# Fitting an antibody to the loop and strands of ferrous iron transport protein A

This site on ferrous iron transport protein A from Thermoplasmata sets a greasy methionine directly beside a charged arginine, next to a strand surface with several polar side chains. A binder has to cover the nonpolar atoms without stranding a charge or hydrogen-bonding group. All structures and outcomes here come from computed comparisons of modelled interfaces, not from measurement.

Target: MVASIIDVQGGYGIQRKLHIMGIMPGKKVRLVSVQPMRGPVTIETNGRQISLGRRMAARIMVEVIE

Starting antibody Fv: VH: EVQLVESGGGLVQPGGSLRLSCAASGFTISDYVMHWVRQAPGKGLEWVASIDPDAGEIYYADSVKGRFTISADTSKNTAYLQMNSLRAEDTAVYYCARQDWYDPDSYLRYYWGQGTLVTVSS VL: DIQMTQSPSSLSASVGDRVTITCRASQSIFNWLAWYQQKPGKAPKLLIYSASTLQSGVPSRFSGSRSGTDFTLTISSLQPEDFATYYCQQLNSLPYTFGQGTKVEIK

Modelled complex:
Amino acid sequence: MVASIIDVQGGYGIQRKLHIMGIMPGKKVRLVSVQPMRGPVTIETNGRQISLGRRMAARIMVEVIE
Amino acid sequence: EVQLVESGGGLVQPGGSLRLSCAASGFTISDYVMHWVRQAPGKGLEWVASIDPDAGEIYYADSVKGRFTISADTSKNTAYLQMNSLRAEDTAVYYCARQDWYDPDSYLRYYWGQGTLVTVSS
Amino acid sequence: DIQMTQSPSSLSASVGDRVTITCRASQSIFNWLAWYQQKPGKAPKLLIYSASTLQSGVPSRFSGSRSGTDFTLTISSLQPEDFATYYCQQLNSLPYTFGQGTKVEIK
Repeated sequence: MVASIIDVQGGYGIQRKLHIMGIMPGKKVRLVSVQPMRGPVTIETNGRQISLGRRMAARIMVEVIE
Repeated sequence: EVQLVESGGGLVQPGGSLRLSCAASGFTISDYVMHWVRQAPGKGLEWVASIDPDAGEIYYADSVKGRFTISADTSKNTAYLQMNSLRAEDTAVYYCARQDWYDPDSYLRYYWGQGTLVTVSS
Repeated sequence: DIQMTQSPSSLSASVGDRVTITCRASQSIFNWLAWYQQKPGKAPKLLIYSASTLQSGVPSRFSGSRSGTDFTLTISSLQPEDFATYYCQQLNSLPYTFGQGTKVEIK
């Protein structure tokens, strides 16, 4: 599943942390895996994989492209 | 204060059954993923089973799949491990553990109970 | 399944020594690794989570680090109360596997 980021929710600190990782509106992300049991979410963006906790991942609002 | 108290361990013959209980206090069990982890005498730690009571997700280690059933009763704030067709290799101290999740990295740690001993022997 | 290879299996050291214990993951687990201390007859005690974050109440002589799939627990100056067995656990994906353990004996 490939998606475009439309919004990043949260305060300045959270937005800054995700921005440094390349996660910001207008960027594409691909969902690589979602671990069960509230485990980490792995996404691919800008040719690299990033692993996020569920709470951090839930702040990334997307629109599915594919 | 958060507490996890395991009970139900004991001596059982091979092929027998036991039900372990993990009584939780200080938090609501449906808000957390709960785990059972065991440790055979003199051996290391082995993950056994997990449940997300809210989502209804359940996972088992291959070594216990088909023989053990994890469950939770949210009205009693208690998790359970039903152990059937017990074998000598199931002899261990069984711990329940709460998965602390979020903020932002802490969901990947366990809060442990004291353990309950299961001995499977003729 | 992700294999966690922990070394050494045991070691003896003197009070004041710097002690290093390693775990290697068979594949990427990012920073999803915890270190535990366990004394006989007790439940494991969390020392480090997320590879390098010190749990509240744990002495600062304990530290954790990561280089790729290699993870290190360091005790900068071993104390008599540090006699225990230490385990790593990966929390990236089920099954959440543990290392085999390292028994630390005080000379």

HC and LC mark the antibody's heavy and light chains, each numbered sequentially; residues without a chain label belong to the target. Initially, the HC surrounds the loop residues Met37 and Arg38, while the LC covers the strands around Ser51. Each design is compared with the reference, the best design so far.

## 1. HC Y107D with LC F30Y, W32Y and L91E

Predicted affinity falls far below the reference with HC Y107D and LC F30Y, W32Y and L91E. In CDR-L1, LC Phe30 normally covers Thr42, Gln49 and Ser51, while LC Trp32 lies against Pro40 and Ser51 through Gly53. The other substitutions add acids at CDR3 positions with little contact. No reliable pose emerges, and the four effects cannot be separated.

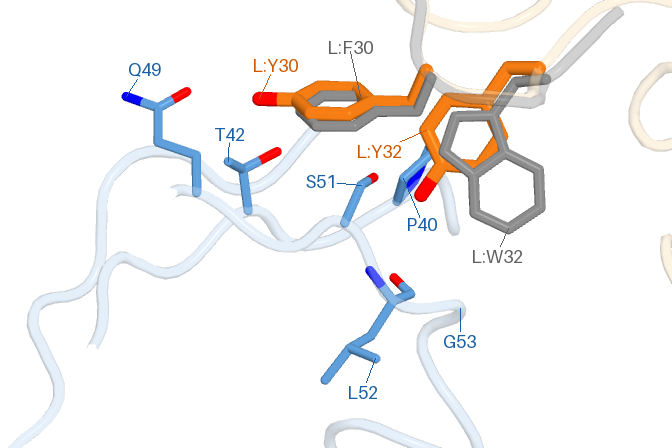
LC W32Y and F30Y overlaid on the earlier pose near Pro40, Thr42, Gln49 and Ser51, with old side chains gray, new ones orange and target residues blue. Only one of the repeated predictions is pictured each time, with dashes for its possible hydrogen bonds; the text goes by what most predictions agree on, which may be fewer bonds.

## 2. LC L94V

According to the prediction, LC L94V binds about as well as the reference. Both side chains at this CDR-L3 position rest on Pro36 and Met37, so leucine's extra carbon seems dispensable. The reference stays.

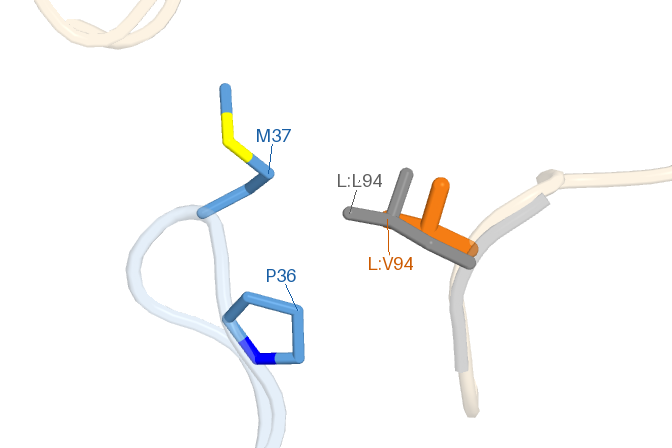
LC L94V beside Pro36 and Met37.

## 3. HC P104T

Should HC P104T be made, recognition is expected to stay much the same. This CDR-H3 proline only grazes Met56, and threonine grazes Ile14 as well, while LC Leu94 loses Pro36. The position looks peripheral, and the substitution is not kept.

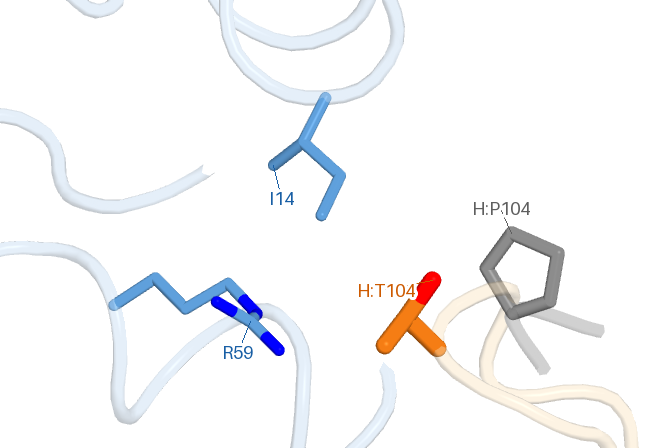
HC P104T near Ile14 and Arg59, with the old binder overlaid on the new pose.

## 4. HC W101V

HC W101V is a large predicted step back from the reference. The CDR-H3 tryptophan lies against Arg38, and aromatic rings make good partners for arginine. Valine offers no such face, which may be why the model cannot place this design confidently.

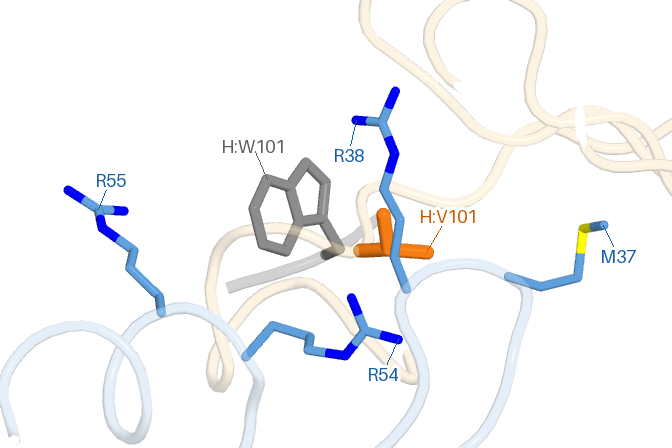
HC W101V overlaid on the earlier pose near Met37, Arg38, Arg54 and Arg55.

## 5. HC S30D

The computed outcome for HC S30D is flat for binding. Serine and aspartate alike merely brush Arg38 from CDR-H1, and the added charge forms no salt bridge. HC Asp52 gains Met37, LC Leu94 loses Pro36, and the reference stands.

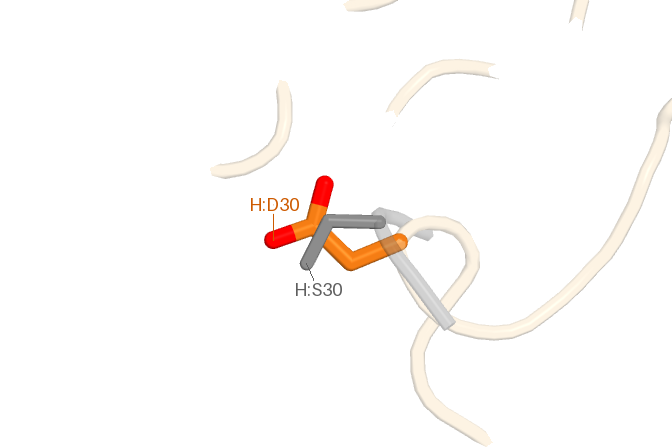
HC S30D, with no target residue close enough to draw.

## 6. HC W101V, P104T and Y110A with LC L94V

With HC W101V, P104T and Y110A and LC L94V in place, the binder is predicted to outperform the reference. HC Val101 gives up the Arg38 contact and, like HC Thr104, just brushes Arg55. HC position 110 has no steady contact before or after, and LC Val94 holds Pro36 but not Met37.

The gains lie elsewhere: HC Asp105 and Tyr107 hydrogen-bond to the backbones of Gly53 and Arg38 respectively, and HC Glu57 reaches Pro36. CDR-H3 probably resettles, which could explain why valine at HC 101 is now tolerated. HC Y110A is untested alone, so no single substitution earns the credit. All four enter the new reference.

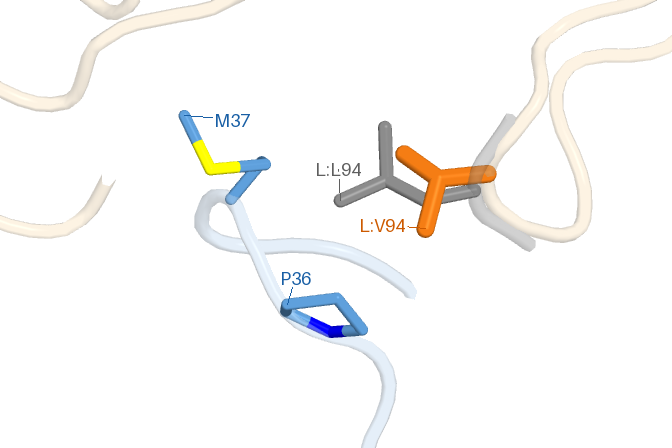
LC L94V next to Pro36 and Met37.

## 7. HC Y32S, V33S, Q99D and D105G

Combining HC Y32S, V33S, Q99D and D105G sharply lowers predicted affinity. In CDR-H1, HC Tyr32 skims Arg38 and HC Val33 contacts both Met37 and Arg38. In CDR-H3, HC Gln99 and Asp105 hydrogen-bond to the backbones of Met37 and Gly53. Packing and polar anchors change together, and no dependable pose remains.

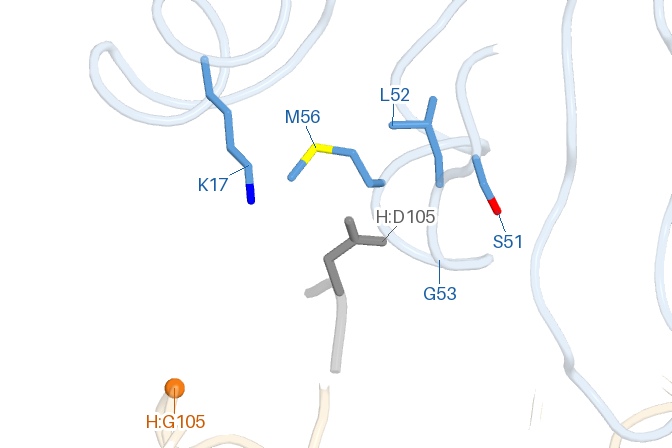
HC D105G overlaid on the earlier pose near Lys17, Gly53 and Met56.

## 8. HC D31W and Q99L with LC F30S and Y96I

The model has HC D31W and Q99L with LC F30S and Y96I binding far worse than the reference. Serine removes the LC Phe30 ring from the strands, and leucine cannot make HC Gln99's hydrogen bond. HC Asp31 binds Arg38 through its backbone, while LC Tyr96 in CDR-L3 barely meets Pro36 and Met37. With no trustworthy pose, the cause stays open.

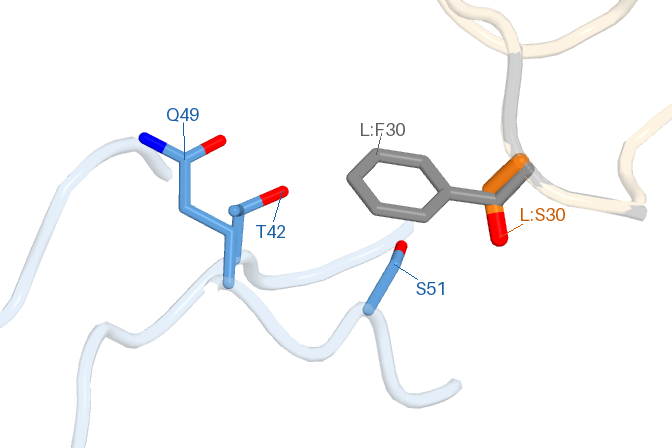
LC F30S overlaid on the earlier pose near Thr42, Gln49 and Ser51.

## 9. HC Y59R, T104V and D105S with LC F30D

If HC Y59R, T104V and D105S are made with LC F30D, predicted recognition deteriorates severely. Charges replace two packing rings, HC Tyr59 of CDR-H2 on Pro36 and LC Phe30 on the strands. HC Asp105 is also shortened beside Gly53 and Met56, while HC 104 has little contact to lose. The pose becomes uncertain, and several substitutions could be responsible.

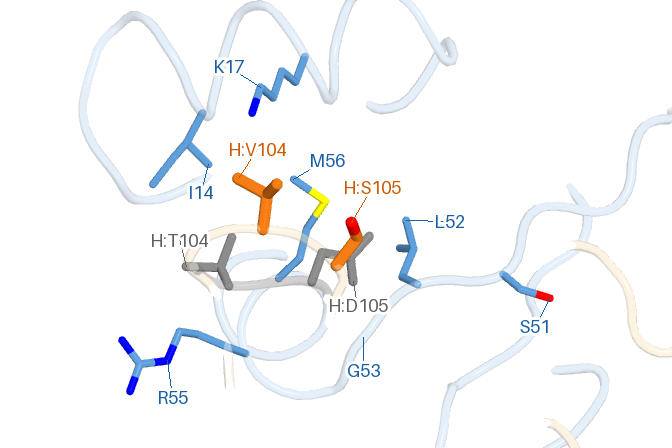
HC D105S and T104V near Lys17, Gly53, Arg55 and Met56.

## 10. HC S50D

HC S50D marks a steep regression in predicted binding. The small CDR-H2 serine sits against Met37, where a carboxylate would probably shed water without finding a countercharge. The model settles on no convincing pose.

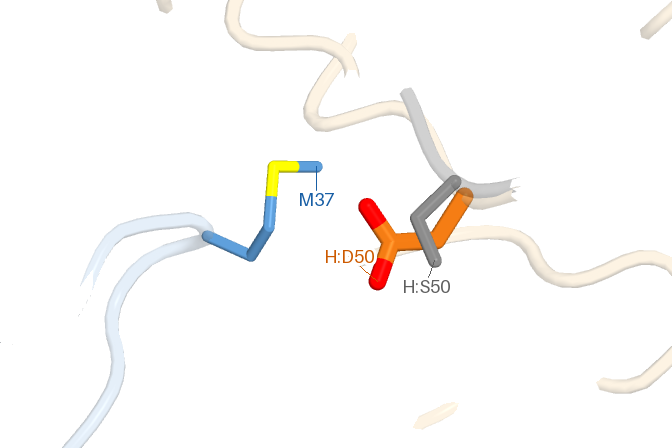
HC S50D overlaid on the earlier pose beside Met37.

## 11. LC W32L

Against the reference, LC W32L computes as strongly negative for binding. The indole spans Pro40, Ser51 and Leu52 and hydrogen-bonds to Ser51. Leucine has neither that breadth nor a polar group, a plausible reason why no clear pose survives.

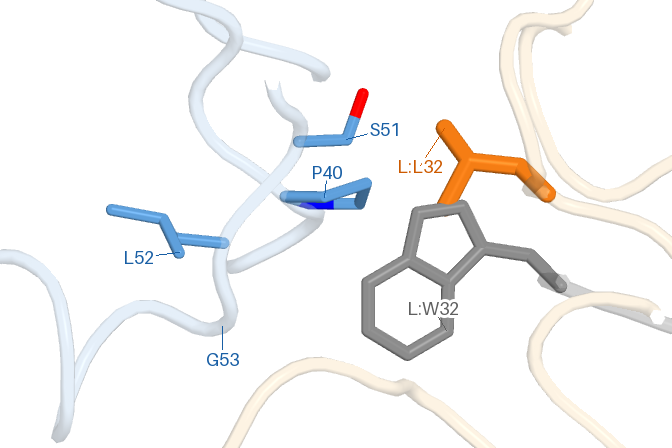
LC W32L near Pro40, Ser51, Leu52 and Gly53.

## 12. HC S50T

With HC S50T, the binder underperforms the reference in the prediction. Threonine still meets Met37, but HC Tyr59 and LC Val94 lose Pro36, and HC Tyr107 loses its hydrogen bond to the Arg54 backbone. One added methyl seems enough to crowd this spot, which aspartate would burden with charge as well.

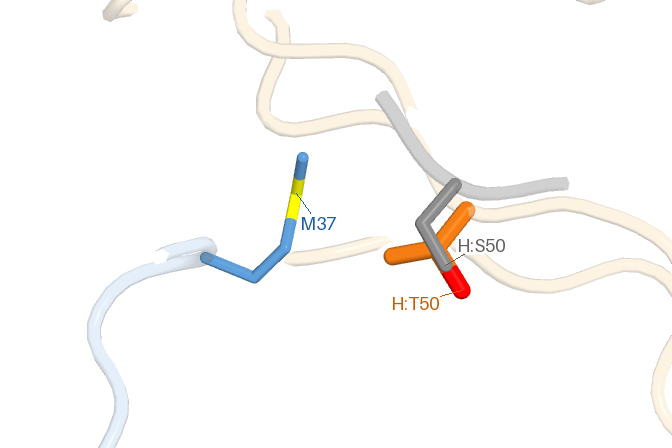
HC S50T beside Met37.

## 13. HC D52A, T104W and Y107S with LC Y96L

Modelled affinity drops heavily for HC D52A, T104W and Y107S with LC Y96L. Alanine cannot form the salt bridge from HC Asp52 in CDR-H2 to Arg38. Serine is probably too short to replace HC Tyr107, which hydrogen-bonds to the backbones of Arg38, Gly39 and Arg54. The other two positions are marginal contacts. Without a reliable pose, the blame cannot be divided.

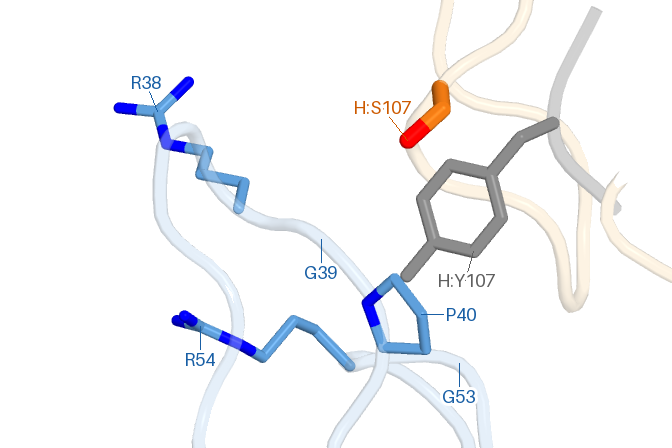
HC Y107S near Arg38, Gly39, Pro40, Gly53 and Arg54.

## 14. HC Q99D

By the prediction, HC Q99D binds worse than the reference. Glutamine's amide can donate a hydrogen bond to the Met37 backbone, whereas the shorter aspartate makes no steady contact. An unpaired charge near the interface may be costly.

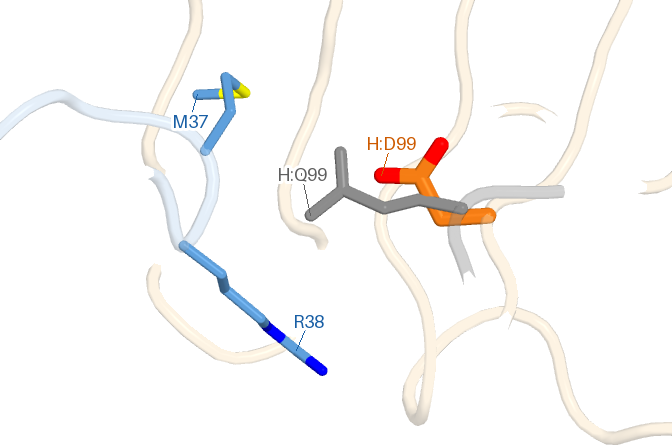
HC Q99D near Met37 and Arg38.

## 15. HC Q99F

Should HC Q99F be made, recognition is predicted to improve. Phenylalanine also forfeits the Met37 hydrogen bond and has no steady target contact, so that bond is not essential. Elsewhere, HC Tyr102 settles onto Gly39 and Pro40, and the HC Ser30 backbone hydrogen-bonds to Arg38. HC Asp105 loses Met56 and its Gly53 hydrogen bond, and HC Tyr107 its bond to Arg38.

The ring may reshape CDR-H3 from within in a way aspartate cannot, though the contacts do not establish this. This design becomes the reference.

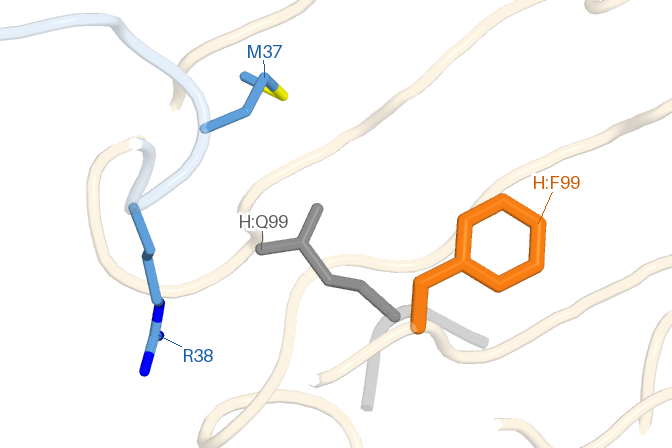
HC Q99F near Met37 and Arg38.

## 16. HC Y32S, V33S, I58T and D105G

Together, HC Y32S, V33S, I58T and D105G are a major predicted setback. HC Ser33 gains a hydrogen bond to the Met37 backbone but lacks valine's Arg38 contact, and glycine removes the salt bridge HC Asp105 now makes with Arg55. HC 32 and 58 remain marginal. HC Glu57 loses Pro36 and its Met37 hydrogen bond, and HC Asp103 loses Gly53. These scattered losses apparently outweigh the gains, including HC Asp52 reaching Met37.

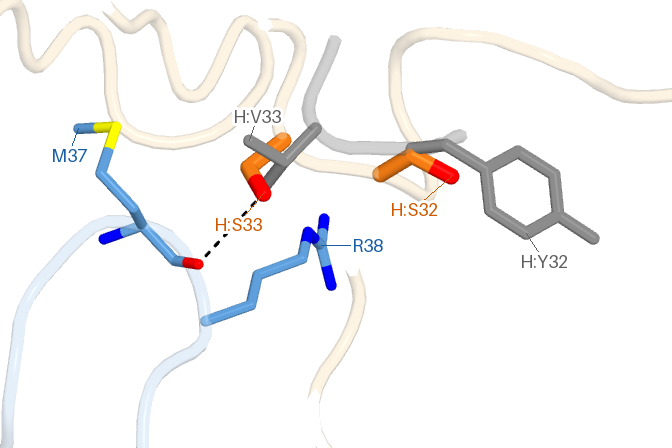
HC V33S and Y32S near Met37 and Arg38.

## 17. LC W32Y

The computed effect of LC W32Y is strongly negative for binding. Tyrosine keeps Pro40 and the Ser51 hydrogen bond but no longer reaches Leu52. Taken with the leucine result, this suggests that the full breadth of the indole matters.

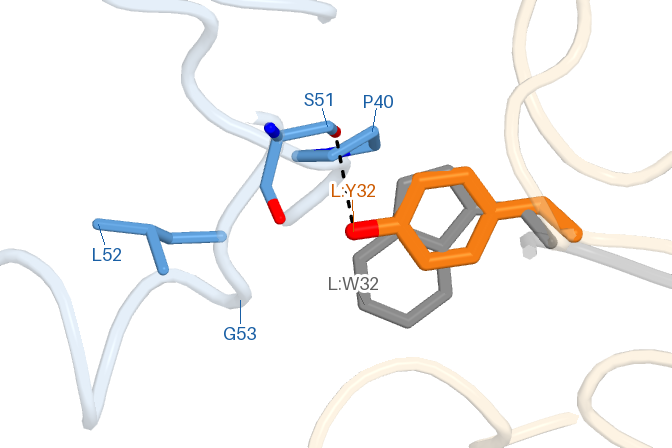
LC W32Y near Pro40, Ser51, Leu52 and Gly53.

## What the predictions favor

The best is design 15, carrying HC Q99F, W101V, P104T and Y110A and LC L94V. It is predicted to bind far better than the start, with moderate confidence in its interface.

Final sequence: VH: EVQLVESGGGLVQPGGSLRLSCAASGFTISDYVMHWVRQAPGKGLEWVASIDPDAGEIYYADSVKGRFTISADTSKNTAYLQMNSLRAEDTAVYYCARFDVYDTDSYLRAYWGQGTLVTVSS VL: DIQMTQSPSSLSASVGDRVTITCRASQSIFNWLAWYQQKPGKAPKLLIYSASTLQSGVPSRFSGSRSGTDFTLTISSLQPEDFATYYCQQLNSVPYTFGQGTKVEIK

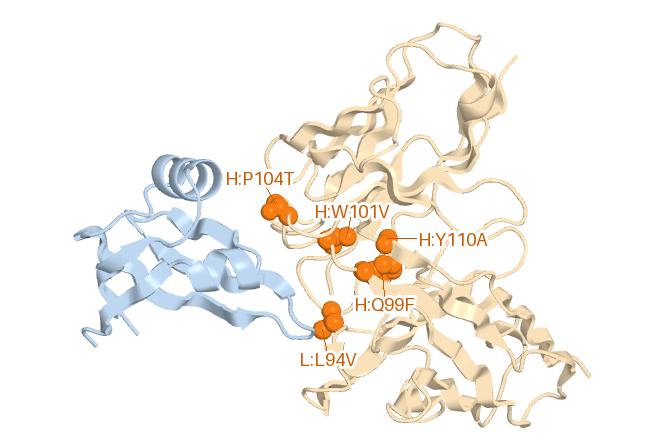
The final complex, with the target pale blue, the binder pale orange and side chains that differ from the start as orange spheres.

Around Pro36 and Met37, the predictions favor close, uncharged packing from HC Val33, Ser50 and Tyr59 and LC Tyr96, with HC Glu57 hydrogen-bonding to the backbone. The arginines pair with acids, Arg38 with HC Asp52 and Arg55 with HC Asp105, while HC Asp103 binds the Arg55 and Met56 backbone. Aromatics cover the rest: LC Trp32 and Phe30 on the strands, and HC Tyr102 on Gly39 and Pro40. Most of these roles rest on modelled contacts and grouped substitutions; LC Trp32 and HC Ser50 have the clearest individual support.

CDR-H3 favors phenylalanine at HC 99, apparently for an indirect reason. The predictions argue against acids at HC 50 or 99, added bulk at HC 50, a smaller side chain at LC 32, and shrinking HC Trp101 without accompanying changes.